Engineer: What surface does the binder cover? The target is a nucleotidyltransferase family protein from Lactobacillales, or possibly one domain of it.

Target: MDEEQLKTLLLANEPISRILTIIRDLKLSDAWLCAGTLRNFIWNYLSGKPAFDKETDIDVVFFDQTISYEKTLRIEKELQAAYPAYQWELKNQIYMHVHSPNTEPYHNSCDAIAKYPEKCTALAARINDKGKLELFLPYGLEDIVQFKVAPTPHFLADEERMRVYQQRLLKKHWQNKWPQLQFLKGD

Starting minibinder: SREERERRMDRLAERVAVPAARRGRNDLKSVFWEAKLIPDEDPAGFLRLYVRFLEIAQEILDAER

Backbone model:
């Protein structure tokens, strides 16, 4: 699977295509579908399972200093009410650096995504202003298509971030869904 | 449960992140991570840091009113 094949699969999947359109129409600044939504889609597809799992979280991020925490929760609640088939999770990236030890505030959504715990989680998609599907793949697709779980450089560089990484993996139990996963220390 | 307390910590940390930074409350983030990294075998240690985290977050919220 390469980038063009992934774009084709995402657009051909009716729930994903609809979700991408909904996110575009929110008109939130620097908004992306990201993280577990895309990771799980790819792993399910490569495992011969239905790619979209209706029980997966729909991870939506944006970056806007003018939108408060409380306003973000209100927008998320409105999404959940309007589209109850999906498990929306909406996060303004201006405050999300608090979840990563020794991490400065992010500059934009892509900056935050590139600093997620695992390379396989650090990916995003959106419909751009030209109506085209755009991918953000700071670490490519190599690890995710090979079922490799490895920390991002941001996490690998700090002992406290690596402890968070290890605790996160212990709690996720991903190997129950994808037994072929290989957990690597990092490059 | 510890999981429920950690979720409350996550939401509260997000809620106060901007005012904490504006007020120079670097202790919020330090206590947050100290609590998150306490082993499950030390529940009393977790609870002490959890209460301290809640106290700091409340001080920040009170200062914003």

Analyst: Its first two helices cover the target's Tyr95 to Pro101 stretch, flanked by Tyr69, Glu70 and Lys91 on one side and a helix running through Glu160 to Lys171 on the other. All structures here, and all verdicts on binding, are computed rather than measured.

Engineer: Take D10N. The binder's Asp10, in helix 1, rests against the target's His99.

Analyst: The change is predicted to be harmless. Asn10 keeps that contact, so the charge seems dispensable. The starting design remains the reference, our best so far.

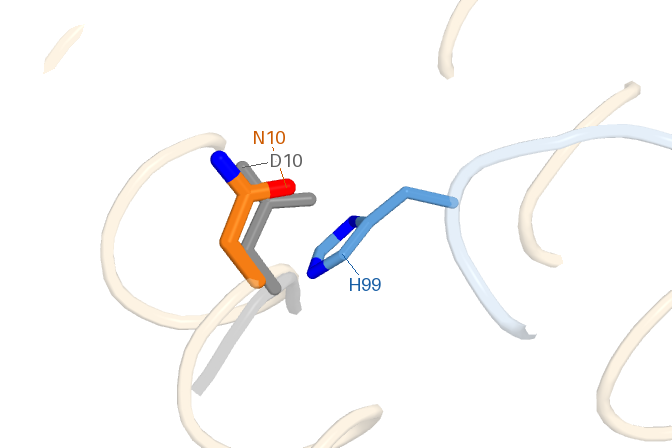
D10N beside His99, with the old side chain gray, the new one orange and the target blue. In every panel, a dashed line is a polar contact in that particular model; the discussion ignores those that don't recur across predictions.

Engineer: And K36R, in helix 2? Lys36 only grazes the target's Gln167.

Analyst: The modelled interaction stays about level. Arginine, also long and positive, grazes the same residue. The reference keeps lysine.

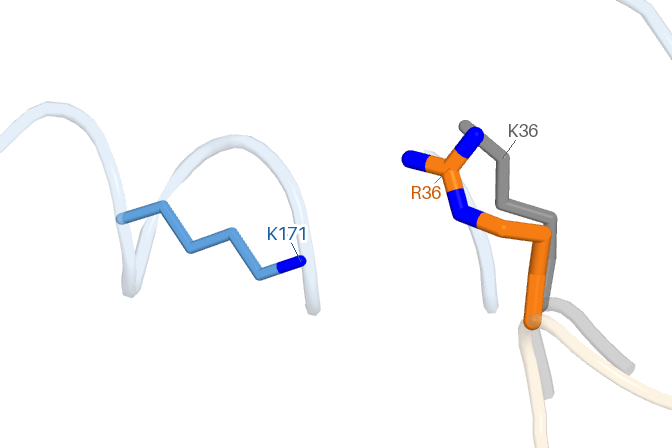
K36R with the target's Lys171.

Engineer: What about V18K? Val18, in helix 1, brushes the target's Ile94.

Analyst: This variant is predicted to bind far more weakly, and it has no reliable placement on the target. A long, charged side chain may fit poorly where a compact, nonpolar one sits. Valine stays.

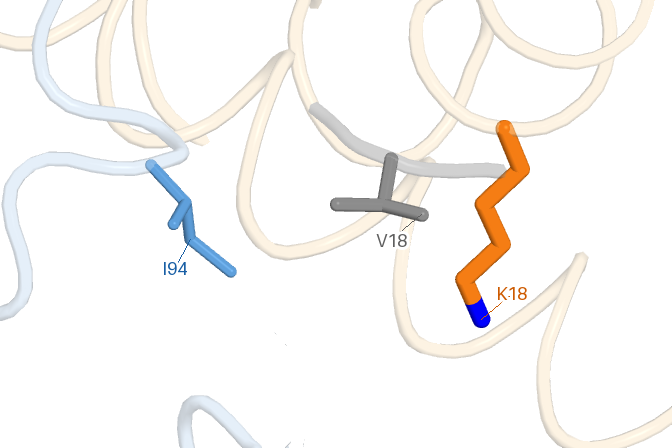
V18K laid onto the earlier design's pose, near the target's Ile94.

Engineer: In helix 2, Lys29 touches the target's Val98 and hydrogen-bonds to the backbone of Thr103. What does K29Q do?

Analyst: It is predicted to bind far more tightly and becomes the reference. Gln29 still touches Val98 but bonds to the target's backbone at His97 and Ser100. An amide can both donate and accept hydrogen bonds, which probably suits exposed backbone.

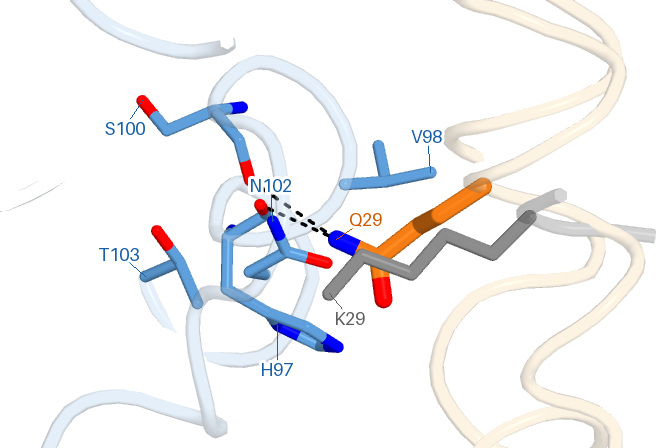
K29Q with the target's His97, Val98, Ser100, Asn102 and Thr103.

Engineer: How about I38A? Ile38 sits in a binder loop without lasting target contact.

Analyst: Predicted binding is about the same. Alanine makes no lasting contact either, and the reference is unchanged.

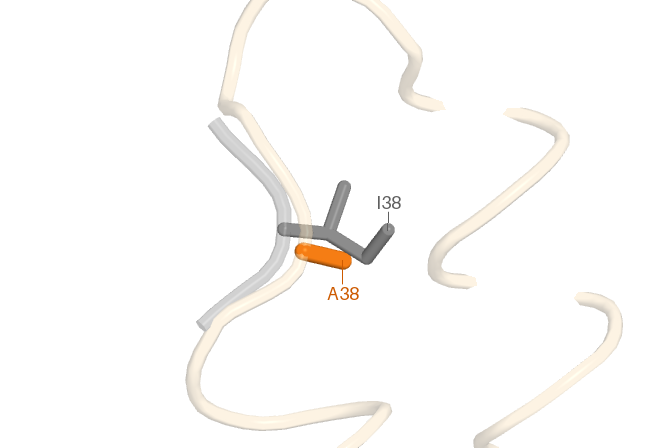
I38A, with no target residue close enough to draw.

Engineer: Lys36 now has a backbone hydrogen bond with the target's Gln167. What happens with K36Y?

Analyst: The modelled interaction gets weaker. Tyr36 leans on Gln167 without that bond, and ring contact may be a poor substitute. Lysine stays.

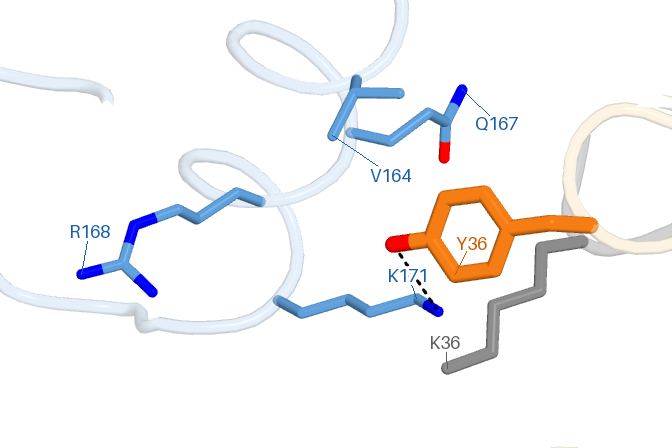
K36Y with the target's Val164, Gln167, Arg168 and Lys171.

Engineer: Consider R11P, R15L, K36R and L37R together. On the target, Arg11 skims Tyr69, Arg15 touches Tyr69 and forms a salt bridge with Glu70, Lys36 bonds to Gln167, and Leu37 meets Arg163 and Gln167.

Analyst: The set is predicted to be very harmful and is dropped. Pro11 and Leu15 stay by Tyr69, but the Glu70 bridge goes, and Arg36 loses touch with the target. Arg37 pairs with the target's Glu160, and the binder's Trp33 gains Ser100. Proline may disrupt helix 1, though no single change can be blamed.

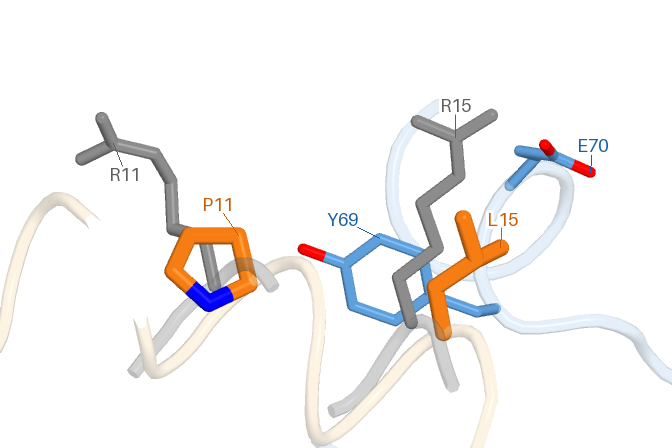
R15L and R11P with the target's Tyr69 and Glu70.

Engineer: What of N26D, L37F, A44P and L49A? Of the old residues, only Leu37 has steady target contacts, with Arg163 and Gln167.

Analyst: This variant is predicted to bind better, and all four changes enter the reference. Phe37 lies against the target's Glu160, Arg163 and Val164, with a backbone hydrogen bond to Arg163. The other three stay out of contact. The binder's Trp33 gains Ser100, while Gln29 loses its Ser100 bond and Lys36 its Gln167 bond. A broad ring covering the target helix is a plausible reason, but its effect isn't isolated.

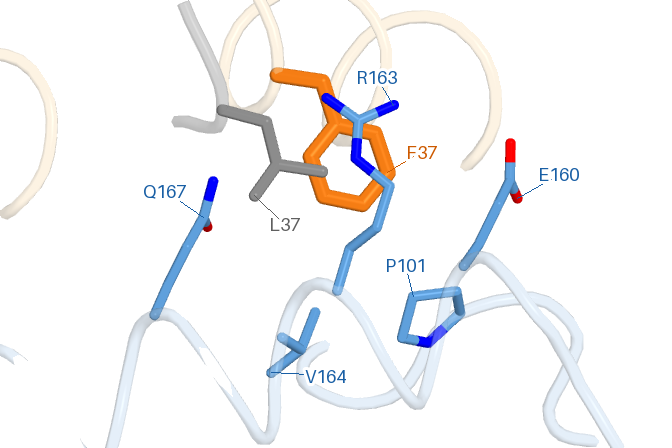
L37F with the target's Pro101, Glu160, Arg163, Val164 and Gln167.

Engineer: E14K reverses a charge in helix 1. Glu14 touches the target's Tyr69, Tyr95, Met96 and His99, with a salt bridge to Lys91 and a hydrogen bond to His99.

Analyst: It is predicted to bind about as well, so the reference keeps glutamate. Lys14 loses both polar links but touches the same tyrosines, methionine and histidine. The long side chain's packing may matter more than its charge, though small shifts elsewhere, including Gln29 regaining Ser100, could compensate.

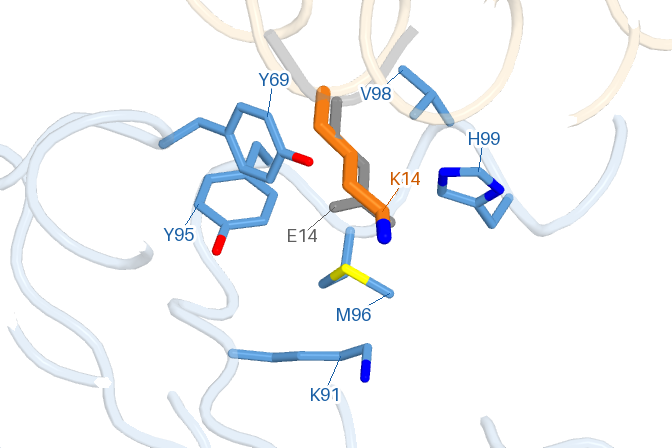
E14K with the target's Tyr69, Lys91, Tyr95, Met96, Val98 and His99.

Engineer: F37Y adds a hydroxyl to the ring that covers the target's Glu160, Arg163 and Val164. What follows?

Analyst: The modelled interaction gets much weaker. Tyr37 bonds to the backbone of Glu160 and still touches Arg163, but loses Val164, while the binder's Trp33 loses Ser100. Accommodating the hydroxyl may pull the ring off its nonpolar seat. Phenylalanine stays.

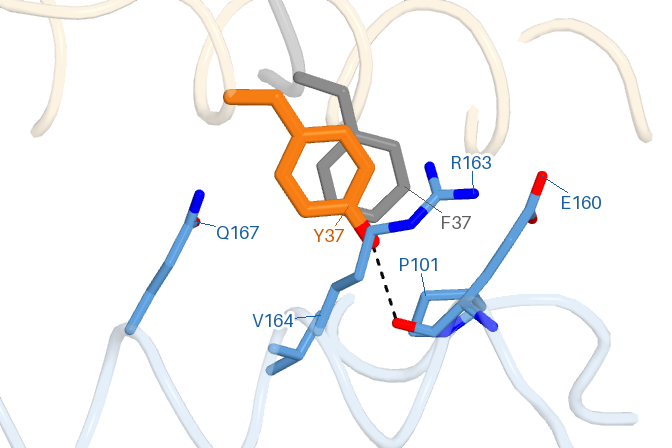
F37Y with the target's Pro101, Glu160, Arg163, Val164 and Gln167.

Engineer: And R11I, where the binder's Arg11 just reaches the target's Tyr69?

Analyst: It is predicted to bind worse and isn't kept. Ile11 makes fuller contact with Tyr69, and the binder's Gln29 and Trp33 gain bonds to target backbone, so the contacts don't explain the result.

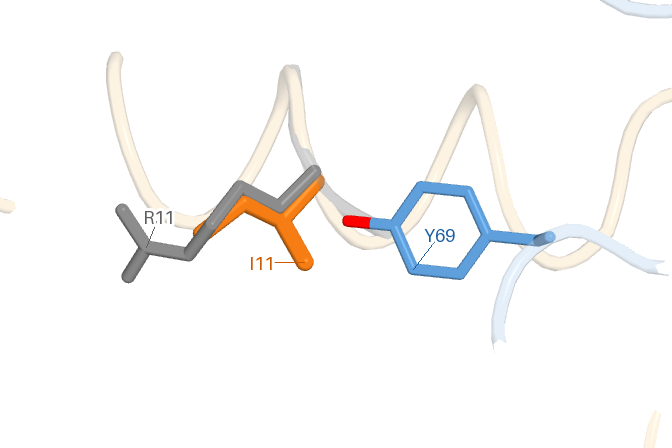
R11I with the target's Tyr69.

Engineer: Suppose we combine E6F, D10P, E14S and F37N. Glu6 forms a salt bridge with the target's Lys171, Asp10 touches His99, Glu14 sits among Tyr69, Lys91, Tyr95, Met96 and His99, and Phe37 covers Glu160, Arg163 and Val164.

Analyst: The variant is predicted to bind much more weakly, so the reference stands. Both salt bridges go, and Ser14 also loses Met96. Pro10 hardly reaches His99, and Asn37 only brushes Glu160. Lost packing and a proline within the helix could both contribute.

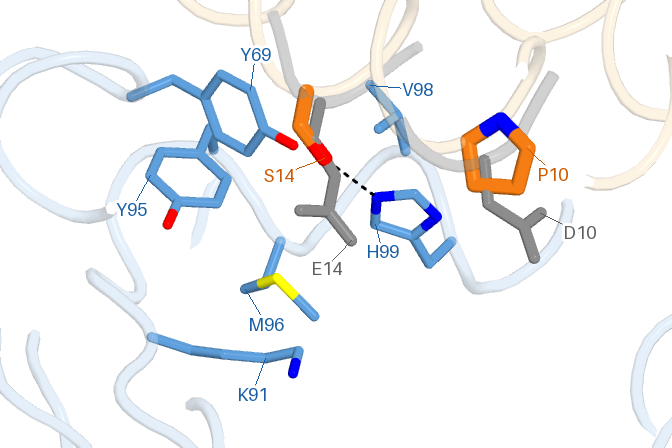
E14S and D10P with the target's Tyr69, Lys91, Tyr95, Met96, Val98 and His99.

Engineer: What about D10E, F37M, A63R and E64L? Asp10 meets the target's His99, Phe37 meets Glu160, Arg163 and Val164, and the two helix 3 residues have no steady contact.

Analyst: Together they are predicted to be very harmful, and none is kept. Glu10 retains His99, and positions 63 and 64 remain out of contact. Met37 touches Arg163 and Gln167, much as leucine does, and misses Glu160 and Val164. Losing the ring is a likely cause, though the changes can't be separated.

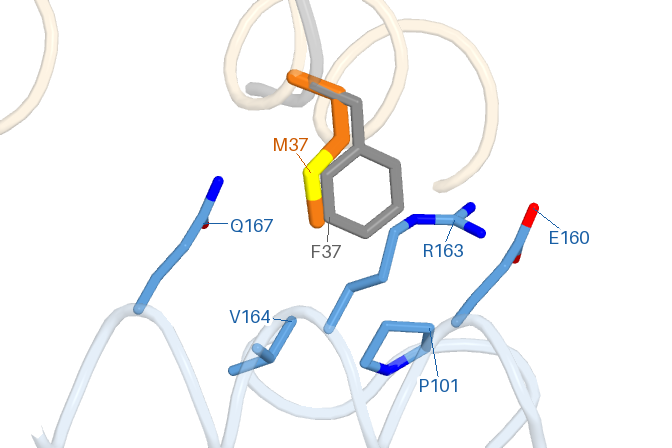
F37M with the target's Pro101, Glu160, Arg163, Val164 and Gln167.

Engineer: How does I38A fare in the present reference? Ile38 still has no steady target contact.

Analyst: Here it is predicted to be helpful, and it joins the reference. Ala38 gains no contact and the binder's Val18 loses Ile94, so contacts offer no explanation. The same change is neutral in the earlier background, suggesting that context matters, perhaps the neighboring Phe37.

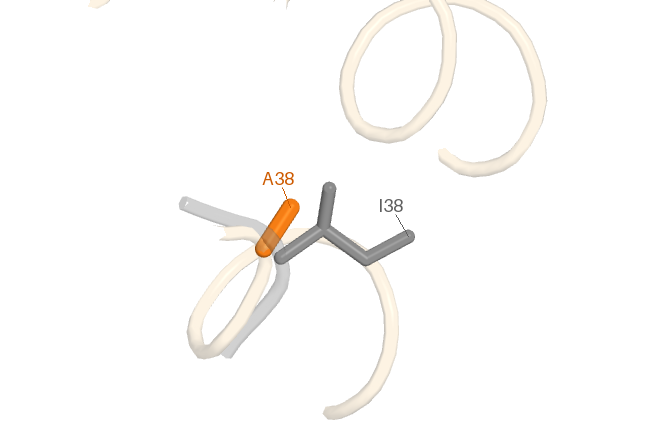
I38A, with no target residue near enough to show.

Engineer: Take D10Q, R11K, Q29E and W33R. On the target, Asp10 touches His99, Arg11 skims Tyr69, Gln29 now touches Val98 and bonds to its backbone, and Trp33 lies against His99, Ser100, Pro101 and Val164.

Analyst: Predicted binding is far worse, with no dependable bound arrangement, and the set is dropped. Arginine lacks tryptophan's broad ring, and glutamate cannot donate hydrogen bonds as glutamine does. Either could matter, but neither is tested alone.

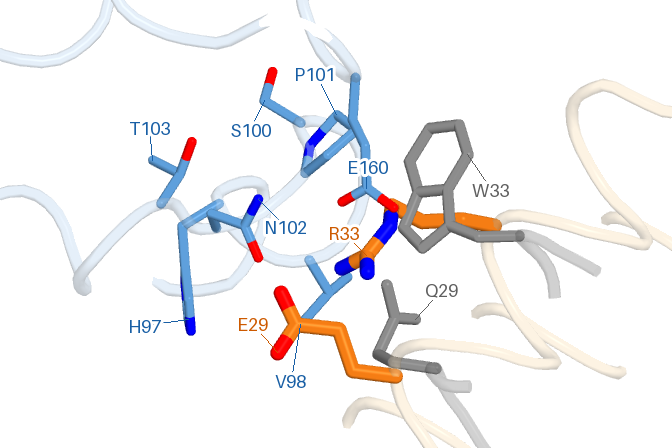
W33R and Q29E with the target's His97, Val98, Ser100, Pro101, Asn102, Thr103 and Glu160.

Engineer: And E14P? Glu14 still contacts the target's Tyr69, Lys91, Tyr95, Met96 and His99.

Analyst: The modelled interaction gets far weaker, and the binder's position becomes uncertain. Since lysine is tolerated, losing the negative charge is an unlikely explanation. Proline probably distorts the helix and removes the long side chain's packing. Glutamate stays.

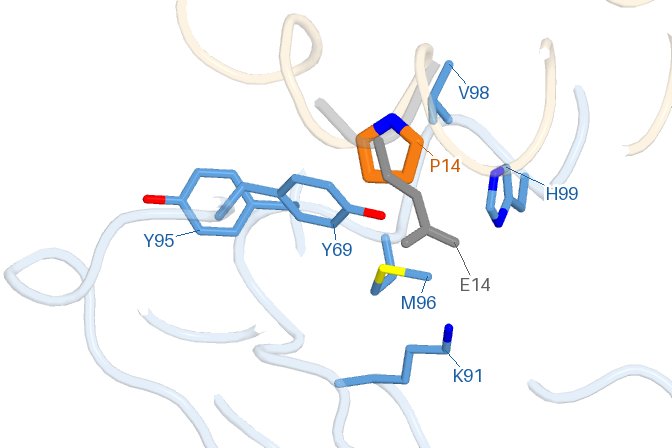
E14P with the target's Tyr69, Lys91, Tyr95, Met96, Val98 and His99.

Engineer: What does A13Y do? Ala13, in helix 1, sits against the target's Val98.

Analyst: It is predicted to bind far more weakly and isn't kept. Tyr13 still touches Val98, but the binder's Gln29 loses its hold on that residue, and Ala17 loses Tyr95. The bulky ring probably props the surfaces apart.

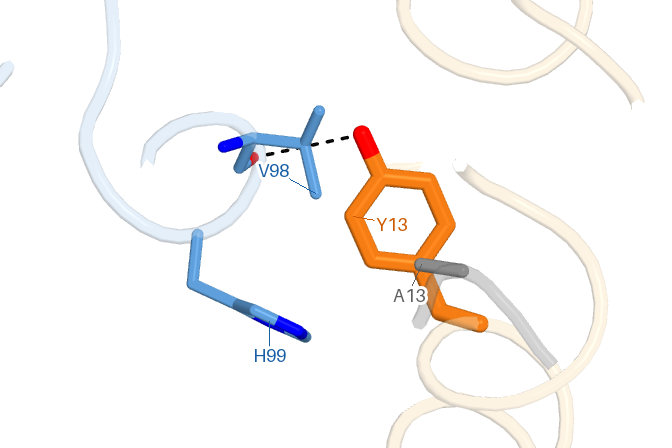
A13Y with the target's Val98 and His99.

Engineer: Which design is best overall?

Analyst: The one carrying N26D, K29Q, L37F, I38A, A44P and L49A. It is predicted to bind far better than the start, with a confidently modelled interface.

Final design: SREERERRMDRLAERVAVPAARRGRDDLQSVFWEAKFAPDEDPPGFLRAYVRFLEIAQEILDAER

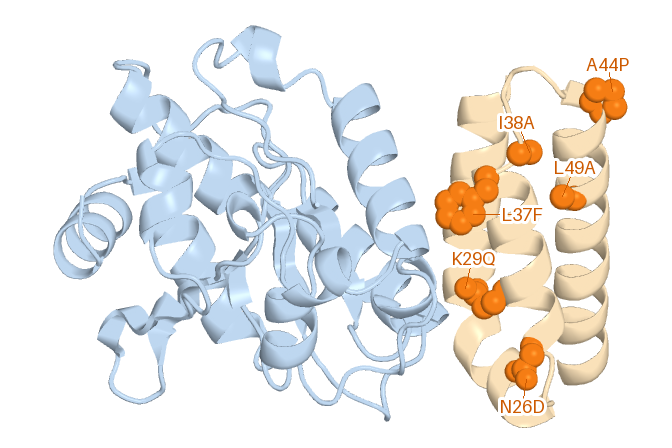
The final complex, with the target pale blue, the binder pale orange and side chains that differ from the start as orange spheres.

Engineer: What does this target want from a binder?

Analyst: The predictions favor a close fit around the target's Tyr95 to Pro101 stretch. From binder helix 1, that means a small residue at 13 against Val98, Ala17 against Tyr95, and a long side chain at 14, of either charge, reaching Tyr69, Tyr95, Met96 and His99. Position 10 accepts aspartate or asparagine. Glu6 and Arg15 form salt bridges with the target's Lys171 and Glu70, though their separate worth is untested.

From helix 2, they favor glutamine at 29 for bonding to target backbone and phenylalanine at 37 against Glu160, Arg163, Val164 and Gln167. Trp33, never changed alone, spans His99 to Pro101 and Val164. Alanine at 38 is favored in this background.

They disfavor proline within helix 1, isoleucine at 11, lysine at 18, and tyrosine at 13, 36 or 37.